Editing a helical minibinder against a sensory rhodopsin transducer

A phenylalanine that follows two glycines in a loop is the landmark of this site on the sensory rhodopsin transducer from Thermaceae. Beside it runs a short strand with valine and leucine side chains, and acidic residues surround the patch. All structures and binding outcomes here come from computation, and none from measurement.

The target sequence: MAETSTKSGAQTWFVPDGYLPARGPEGTYVGHDCVCLLNTTSQEARIWLDIYFEDQDPVEGLEVRLLPKRCLHLRMDKPEMLGGFEMPREVPYALRVRSSVPIVVQYSRLDVTQANMAFLSVMGFPQDEG

The starting binder, 85 residues long: SNEENEQAIAFLREQIASVRRWLRRTRARAKELIAEIKALAGKDDPESKKERKYDKKRLISAYNFMKYLRDRLARLIAELKERLQ

Structure prediction before any mutation:
Amino acid sequence: MAETSTKSGAQTWFVPDGYLPARGPEGTYVGHDCVCLLNTTSQEARIWLDIYFEDQDPVEGLEVRLLPKRCLHLRMDKPEMLGGFEMPREVPYALRVRSSVPIVVQYSRLDVTQANMAFLSVMGFPQDEG
Amino acid sequence: SNEENEQAIAFLREQIASVRRWLRRTRARAKELIAEIKALAGKDDPESKKERKYDKKRLISAYNFMKYLRDRLARLIAELKERLQ
């Protein structure tokens, strides 16, 4: 079967509204947010996260590798998934995701600090490559 | 061009300064975690044990991040030296 030339996704994505909520009360769920990454290509994706804050230096170039034809749900509350960087809770941030191959990016957040819980899921904004 | 190289040098200097600020911040955070771990030492209730275990994990992450930052800093400095020749 011939290899398709159709691009799936983009190589640069933005998530302007990042926020790692507080852990919340002890229970089944813990407050967190997640960057969901999809690599549908036949090549490994080298992915770089650039994290921007309102009033401090960005953290840039945190590398994540994603195998061909795989997804990854990158937990922003797990420093081991962020090169050791501990994302501060309850601090607004924004994210630029760069990739060596086209990928698809989604962001989600689960806030369990209130009894009626808040869940958000949104697609990243892809950069038009011209 | 000379103009293009000067812009690259300015960018690298900015990146180096930013990485150095993050190193200072992360080092300070590690010191805070060490102090907290010591303050929780000898407390045997489950909550204190859980918090101490969590703090130790966070300390390991801070050291890993410092290693990442030092590696990035070395690469930036090497690139800067190359451009100043």

Two binder helices meet the site. On the first, Trp22 lies against the target's Gln56, Asp57, Val59 and Phe85. On the second, Phe65 covers the target's Val59, Gly84 and Phe85. Each candidate is made from the best design so far, called the reference, and compared with it. Edits always name binder residues.

The first candidate is p.Gln15Tyr/p.Ser18Ile/p.Ser61Phe. Gln15 hydrogen-bonds to the target's Glu60, Ser18 rests on its Asp57, and Ser61 sits against its Pro79 and Gly84. With these edits in place, predicted binding falls steeply. No reliable pose emerges, and the starting design remains the reference. Both serines occupy close quarters, so larger side chains may hold the helices off the surface.

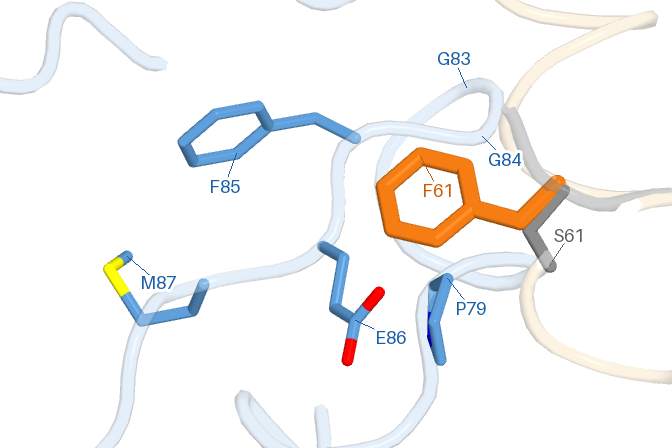
The edit p.Ser61Phe, overlaid on the reference pose near target Pro79 and Gly84, with the old side chain gray, the new one orange and target residues blue. The close-ups each come from a single predicted structure, whose polar contacts are dashed; the description keeps to bonds found in a majority of the models.

Next comes p.Trp22Phe/p.Lys50Phe/p.Asn64Asp. Besides its packing, Trp22 hydrogen-bonds to the target backbone at Asp57 and Pro58. Lys50 grazes the target's Glu26, and Asn64 its Gly83 and Gly84. Per the model, binding moves sharply downward from the reference. The binder cannot be placed with confidence. Phenylalanine lacks tryptophan's ring NH donor, and the other edits make the binder more negative opposite an acidic surface, so all three are suspects.

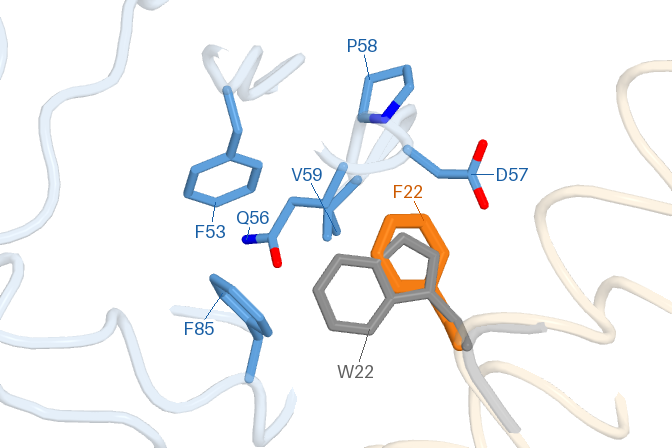
The edit p.Trp22Phe, overlaid on the reference pose among target Gln56, Asp57, Pro58, Val59 and Phe85.

In p.Tyr54Phe/p.Arg58Ile/p.Phe65Leu, the old Tyr54 brushes the target's Arg23 and Glu86, Arg58 forms a salt bridge with that same Glu86, and Phe65 covers the hydrophobic patch. Our model estimates that the edits greatly diminish binding. It finds no convincing arrangement, plausibly because isoleucine cannot pair with a carboxylate and leucine offers less flat surface than a ring.

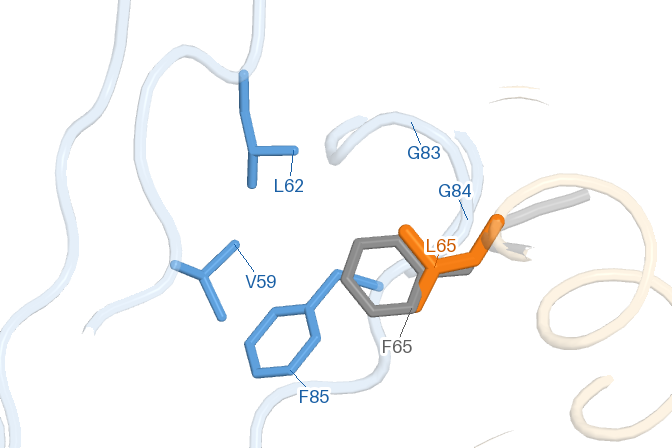
The edit p.Phe65Leu, overlaid on the reference pose beside target Val59, Gly84 and Phe85.

The candidate p.Ser18Arg/p.Trp22Tyr/p.Arg58Phe alters the residues facing the target's Asp57, the hollow by its Phe85, and its Glu86, respectively. With these in place, computed binding drops a long way. The pose is unresolved. Tyrosine has a hydrogen-bond donor, but in a different place from tryptophan's. Crowding at position 18 and the lost salt bridge could matter as well.

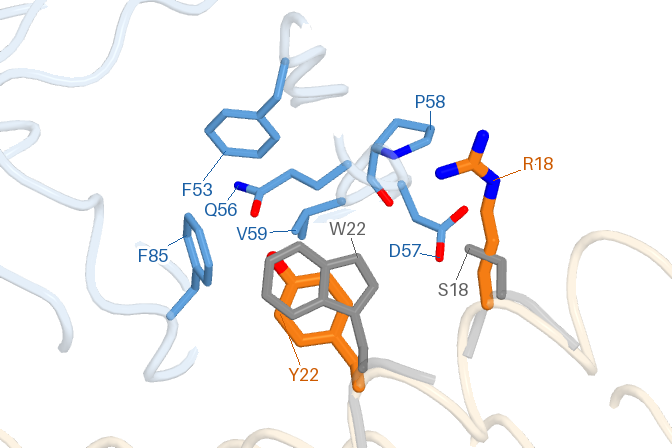
The edits p.Trp22Tyr/p.Ser18Arg, overlaid on the reference pose near target Asp57, Pro58, Val59 and Phe85.

Three basic residues change in p.Arg21Lys/p.Arg25Gln/p.Lys57Ala. Arg21 makes a salt bridge to the target's Asp57, Arg25 hydrogen-bonds to its Gln56, and Lys57 just reaches its Glu80. Relative to the reference, modelled binding moves far downward. No dependable complex appears. Lysine keeps the charge at position 21 but lacks arginine's reach and forked head, while the other edits remove positive charge. Either effect may contribute.

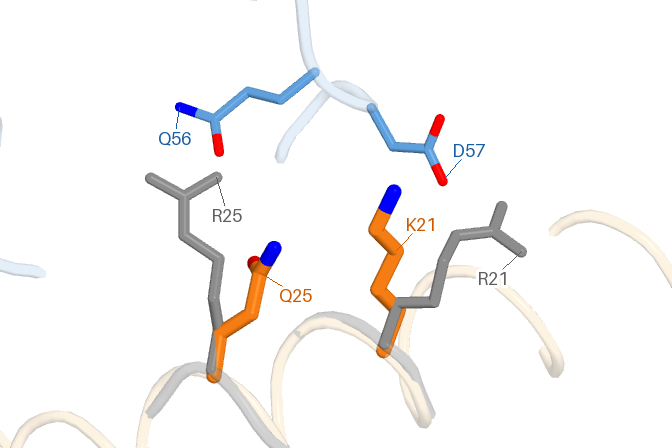
The edits p.Arg25Gln/p.Arg21Lys with target Gln56 and Asp57.

The next candidate is p.Phe11Tyr/p.Asn64Met/p.Arg72Lys. Phe11 has no lasting target contact, Asn64 skims the target's two glycines, and Arg72 forms a salt bridge with its Glu60. Our model estimates that these edits boost binding, and the candidate becomes the reference. Met64 now lies against Gly83 and Gly84, Lys72 hydrogen-bonds to the backbone of Glu60, and Tyr11 grazes that residue. Glycines leave the backbone exposed, and a flexible, nonpolar methionine may cover it well, though the three edits share the credit.

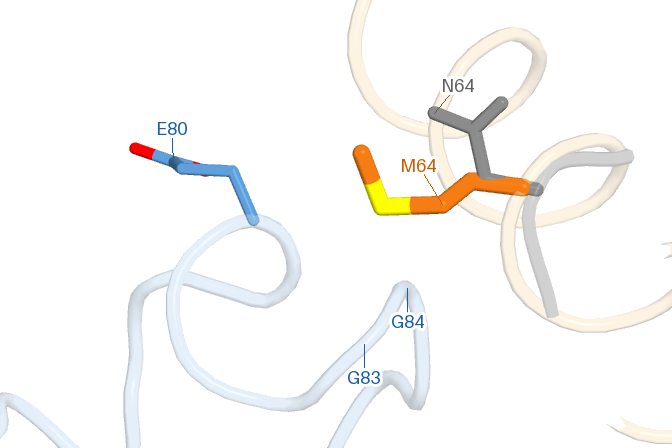
The edit p.Asn64Met beside target Glu80, Gly83 and Gly84.

From this reference comes p.Phe65Ile/p.Tyr68Phe/p.Lys72Arg. Phe65 still covers the patch, Tyr68 leans on the target's Leu62 and hydrogen-bonds to its backbone at Glu60 and Gly61, and Lys72 also bonds to the Glu60 backbone. With the edits in place, predicted binding falls heavily. The model settles on no trustworthy pose. Arg72 was compatible with the starting pose and position 68 keeps its ring, so the branched isoleucine at 65 seems the likeliest cause.

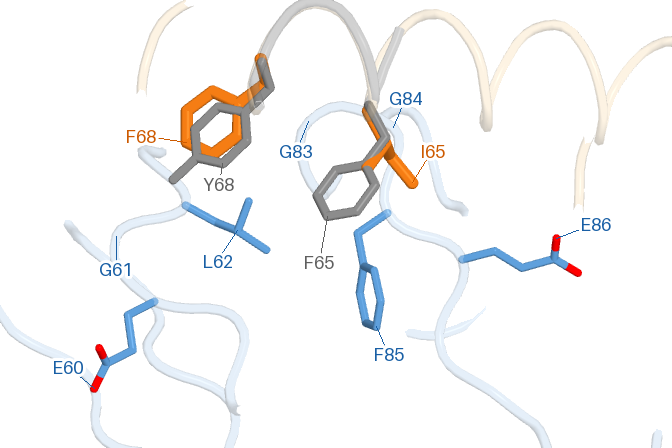
The edits p.Phe65Ile/p.Tyr68Phe, overlaid on the reference pose near target Glu60, Gly61, Leu62, Gly84 and Phe85.

In p.Arg25Gln/p.Arg29Ile/p.Phe65Asn, the outgoing Arg25 lightly touches the target's Gln56 and Asp57, Arg29 brushes its Glu86, and Phe65 spans Val59, Gly84 and Phe85. Per the model, binding ends up far below the reference. The placement is uncertain. A small polar amide probably makes a poor substitute for a ring on a greasy patch.

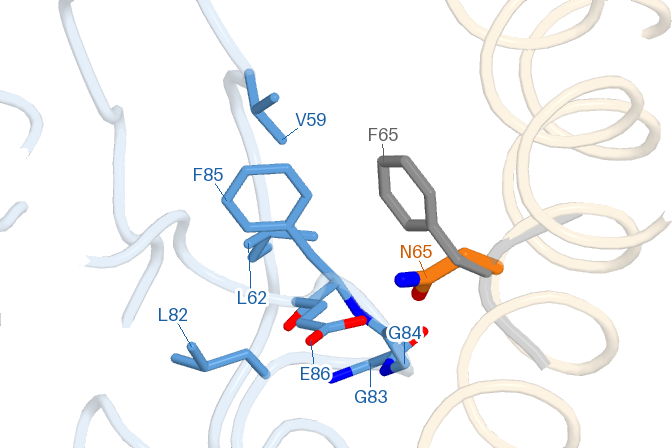
The edit p.Phe65Asn, overlaid on the reference pose beside target Val59, Gly84 and Phe85.

Then comes p.Gln15His/p.Lys50Arg/p.Met64Ile. In this reference Gln15 only grazes the target's Glu60, Lys50 has a salt bridge to its Glu26, and Met64 covers the glycine pair. Our model estimates a large loss of binding, with no credible pose. Isoleucine is nonpolar too, but it branches near the backbone and may be unable to lie along the loop as methionine does. The other edits cannot be excluded.

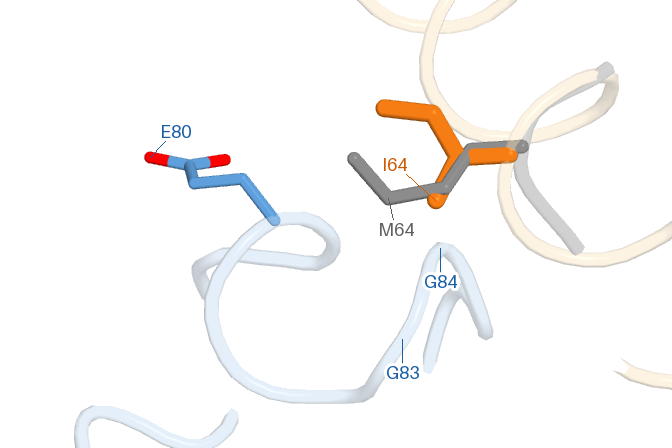
The edit p.Met64Ile, overlaid on the reference pose near target Glu80, Gly83 and Gly84.

The candidate p.Glu3Ala/p.Gln15Met/p.Arg29Lys edits the first helix. Glu3 makes no steady contact, while Gln15 and Arg29 have glancing ones with the target's Glu60 and Glu86. With these edits in place, predicted binding rises, and all three carry forward into a new reference. None of the new side chains touches the target consistently, so contacts do not explain the gain.

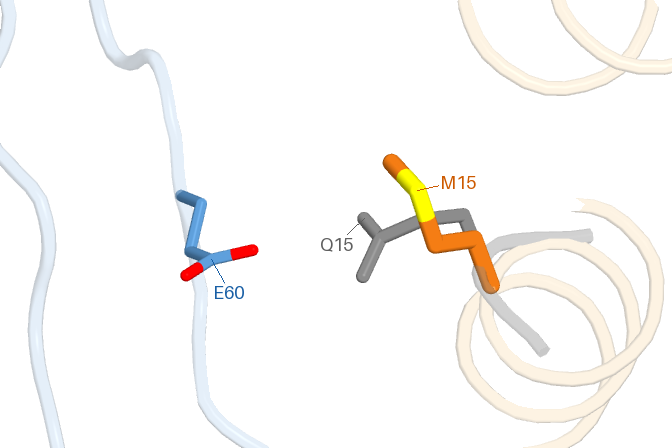
The edit p.Gln15Met with target Glu60.

Next is p.Lys57Leu/p.Ser61His/p.Tyr68Trp. Lys57 is now clear of the target, Ser61 nestles against its Pro79 and Gly84, and Tyr68 meets its Leu62 and the Glu60 backbone. Per the model, binding moves steeply downward from the reference. No firm pose is found. Two contact positions grow at once, and histidine at 61, like phenylalanine earlier, may be too large.

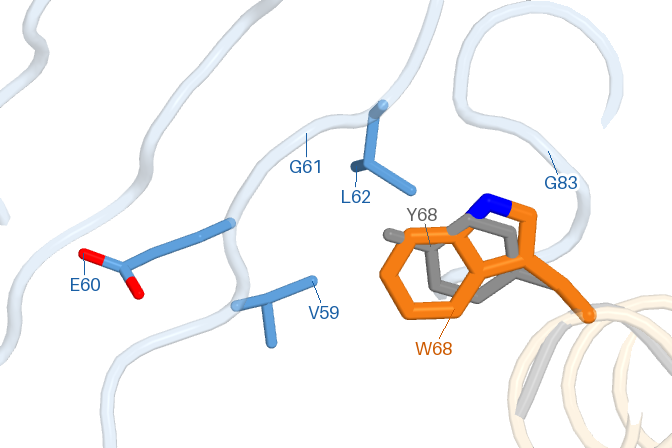
The edit p.Tyr68Trp, overlaid on the reference pose beside target Glu60, Gly61 and Leu62.

In p.Ser18Val/p.Arg25Lys/p.Arg58Phe, the old Ser18 rests on the target's Asp57, Arg25 skims its Gln56, and Arg58 pairs with its Glu86. Our model estimates that the edits diminish binding severely. The binder adopts another pose, with Phe58 against the target's Phe53, Gln56, Pro88 and Val91, and neither Val18 nor Lys25 in steady contact. The new hydrophobic contacts apparently do not make up for the original arrangement and its salt bridge.

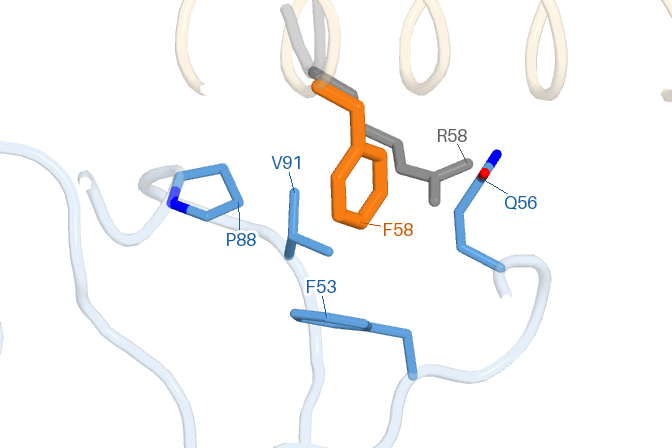
The edit p.Arg58Phe near target Phe53, Gln56, Pro88 and Val91, with the old binder overlaid on the candidate's pose.

The candidate p.Arg25Tyr/p.Glu32Lys/p.Met64Asn changes an arginine that grazes the target's Gln56, a glutamate with no regular contact, and the methionine over the target's glycines. With these in place, predicted binding falls, and the reference stands. Tyr25 still only grazes Gln56, Lys32 stays clear, and Asn64 has just a light touch on the glycines. Elsewhere Trp22 gains contact with the target's Phe53, and Lys29 a salt bridge with its Glu86. A loss despite those gains supports the inference that Met64 is useful.

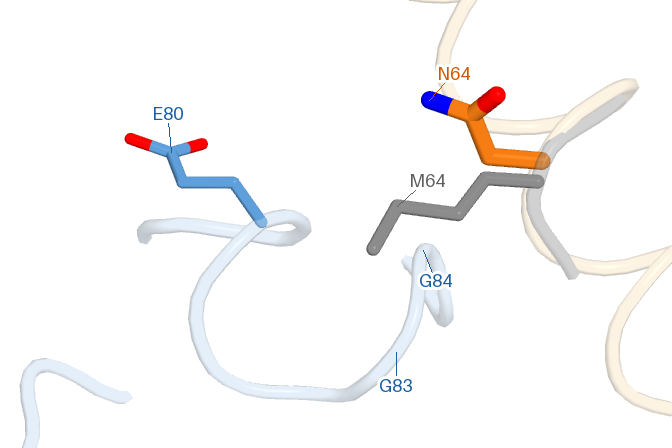
The edit p.Met64Asn beside target Glu80, Gly83 and Gly84.

Next comes p.Arg25Val/p.Ile60Lys/p.Tyr68Phe. Arg25 has its faint contact with the target's Gln56, Ile60 has no steady partner, and Tyr68 lies on the target's Leu62 while hydrogen-bonding to the Glu60 backbone. Per the model, binding moves upward, making this the reference. Phe68 sits against Gly61 and Leu62, while Val25 and Lys60 make no consistent contact. The ring seems to matter more than the hydroxyl, although no edit is isolated. Since p.Tyr68Phe also appeared in a losing candidate, suspicion there falls more firmly on Ile65.

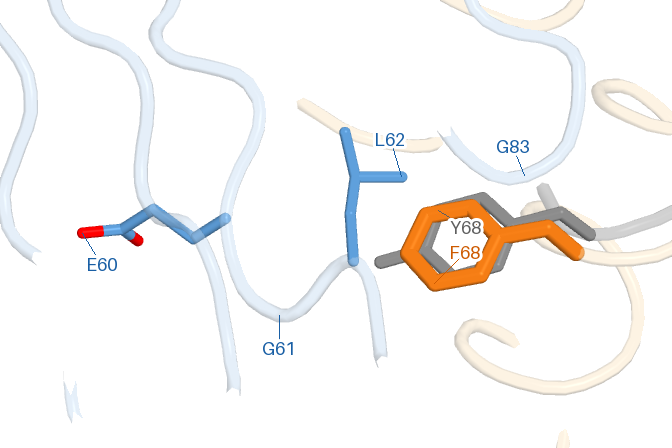
The edit p.Tyr68Phe beside target Glu60, Gly61, Leu62 and Gly83.

In p.Tyr11Ile/p.Met64His/p.Phe65Ser, the outgoing Tyr11 brushes the target's Glu60 and Met64 covers its glycines. Phe65, along with its usual packing, has a backbone-to-backbone hydrogen bond with the target's Gly83. Our model estimates much weaker binding and cannot dock the binder convincingly. Serine could in principle keep the backbone bond, but two neighbouring nonpolar side chains are gone, which probably leaves the patch uncovered.

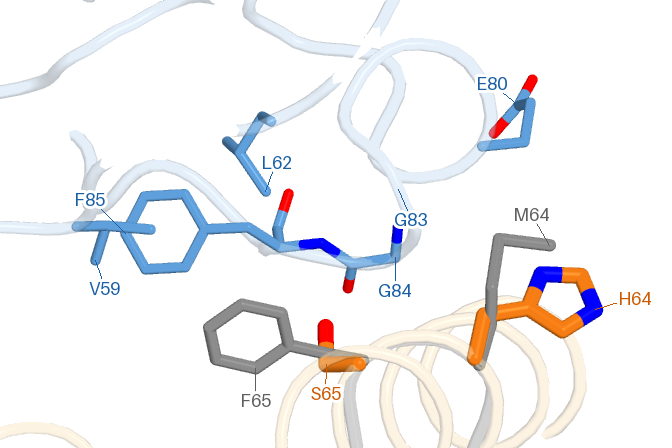
The edits p.Phe65Ser/p.Met64His, overlaid on the reference pose near target Val59, Gly83, Gly84 and Phe85.

The candidate p.Lys57Asn/p.Met64His/p.Phe68Gln replaces a lysine just reaching the target's Glu80, the methionine on its glycines, and the ring on its Gly61 and Leu62. With these in place, predicted binding falls sharply. The pose shifts: His64 rests on Gly83 alone, Gln68 merely brushes Gly83, Asn57 has no steady contact, and Trp22 picks up the target's Phe53. Polar replacements appear to loosen the second helix's hold on the strand and loop.

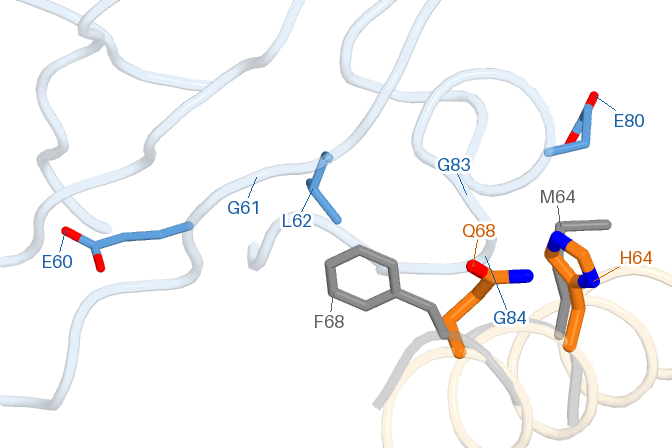
The edits p.Met64His/p.Phe68Gln among target Gly61, Leu62, Gly83 and Gly84.

The best design overall is the reference made by p.Arg25Val/p.Ile60Lys/p.Tyr68Phe, which also carries p.Phe11Tyr/p.Asn64Met/p.Arg72Lys and p.Glu3Ala/p.Gln15Met/p.Arg29Lys. It is predicted to bind far better than the start, with a confidently modelled interface.

Its sequence: SNAENEQAIAYLREMIASVRRWLRVTRAKAKELIAEIKALAGKDDPESKKERKYDKKRLKSAYMFMKFLRDKLARLIAELKERLQ

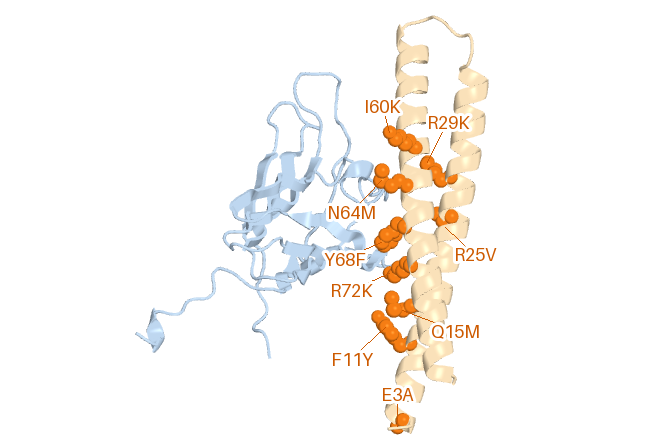
The whole final complex, with the target pale blue, the binder pale orange and side chains that differ from the start as orange spheres.

The predictions favor a binder with a nonpolar centre and a positively charged rim, bearing in mind that every edit was tested alongside others. At the centre they favor the binder's Trp22, which combines packing with hydrogen bonds to the target backbone, and Phe65 over the target's Val59, Gly84 and Phe85. Every candidate replacing either loses a reliable pose. Beside them, they favor flexible Met64 over the target's glycine pair and a six-membered ring at 68 against its Leu62, with small serines at binder positions 18 and 61.

At the rim, the binder's Arg21, Lys50 and Arg58 pair with the target's Asp57, Glu26 and Glu86, and Lys72 reaches the backbone of its Glu60. Binder positions 15, 25 and 29 can do without steady contacts. The predictions argue against enlarging the two serines, putting polar or branched residues at 64 or 65, and trading the rim's salt bridges for hydrophobic bulk.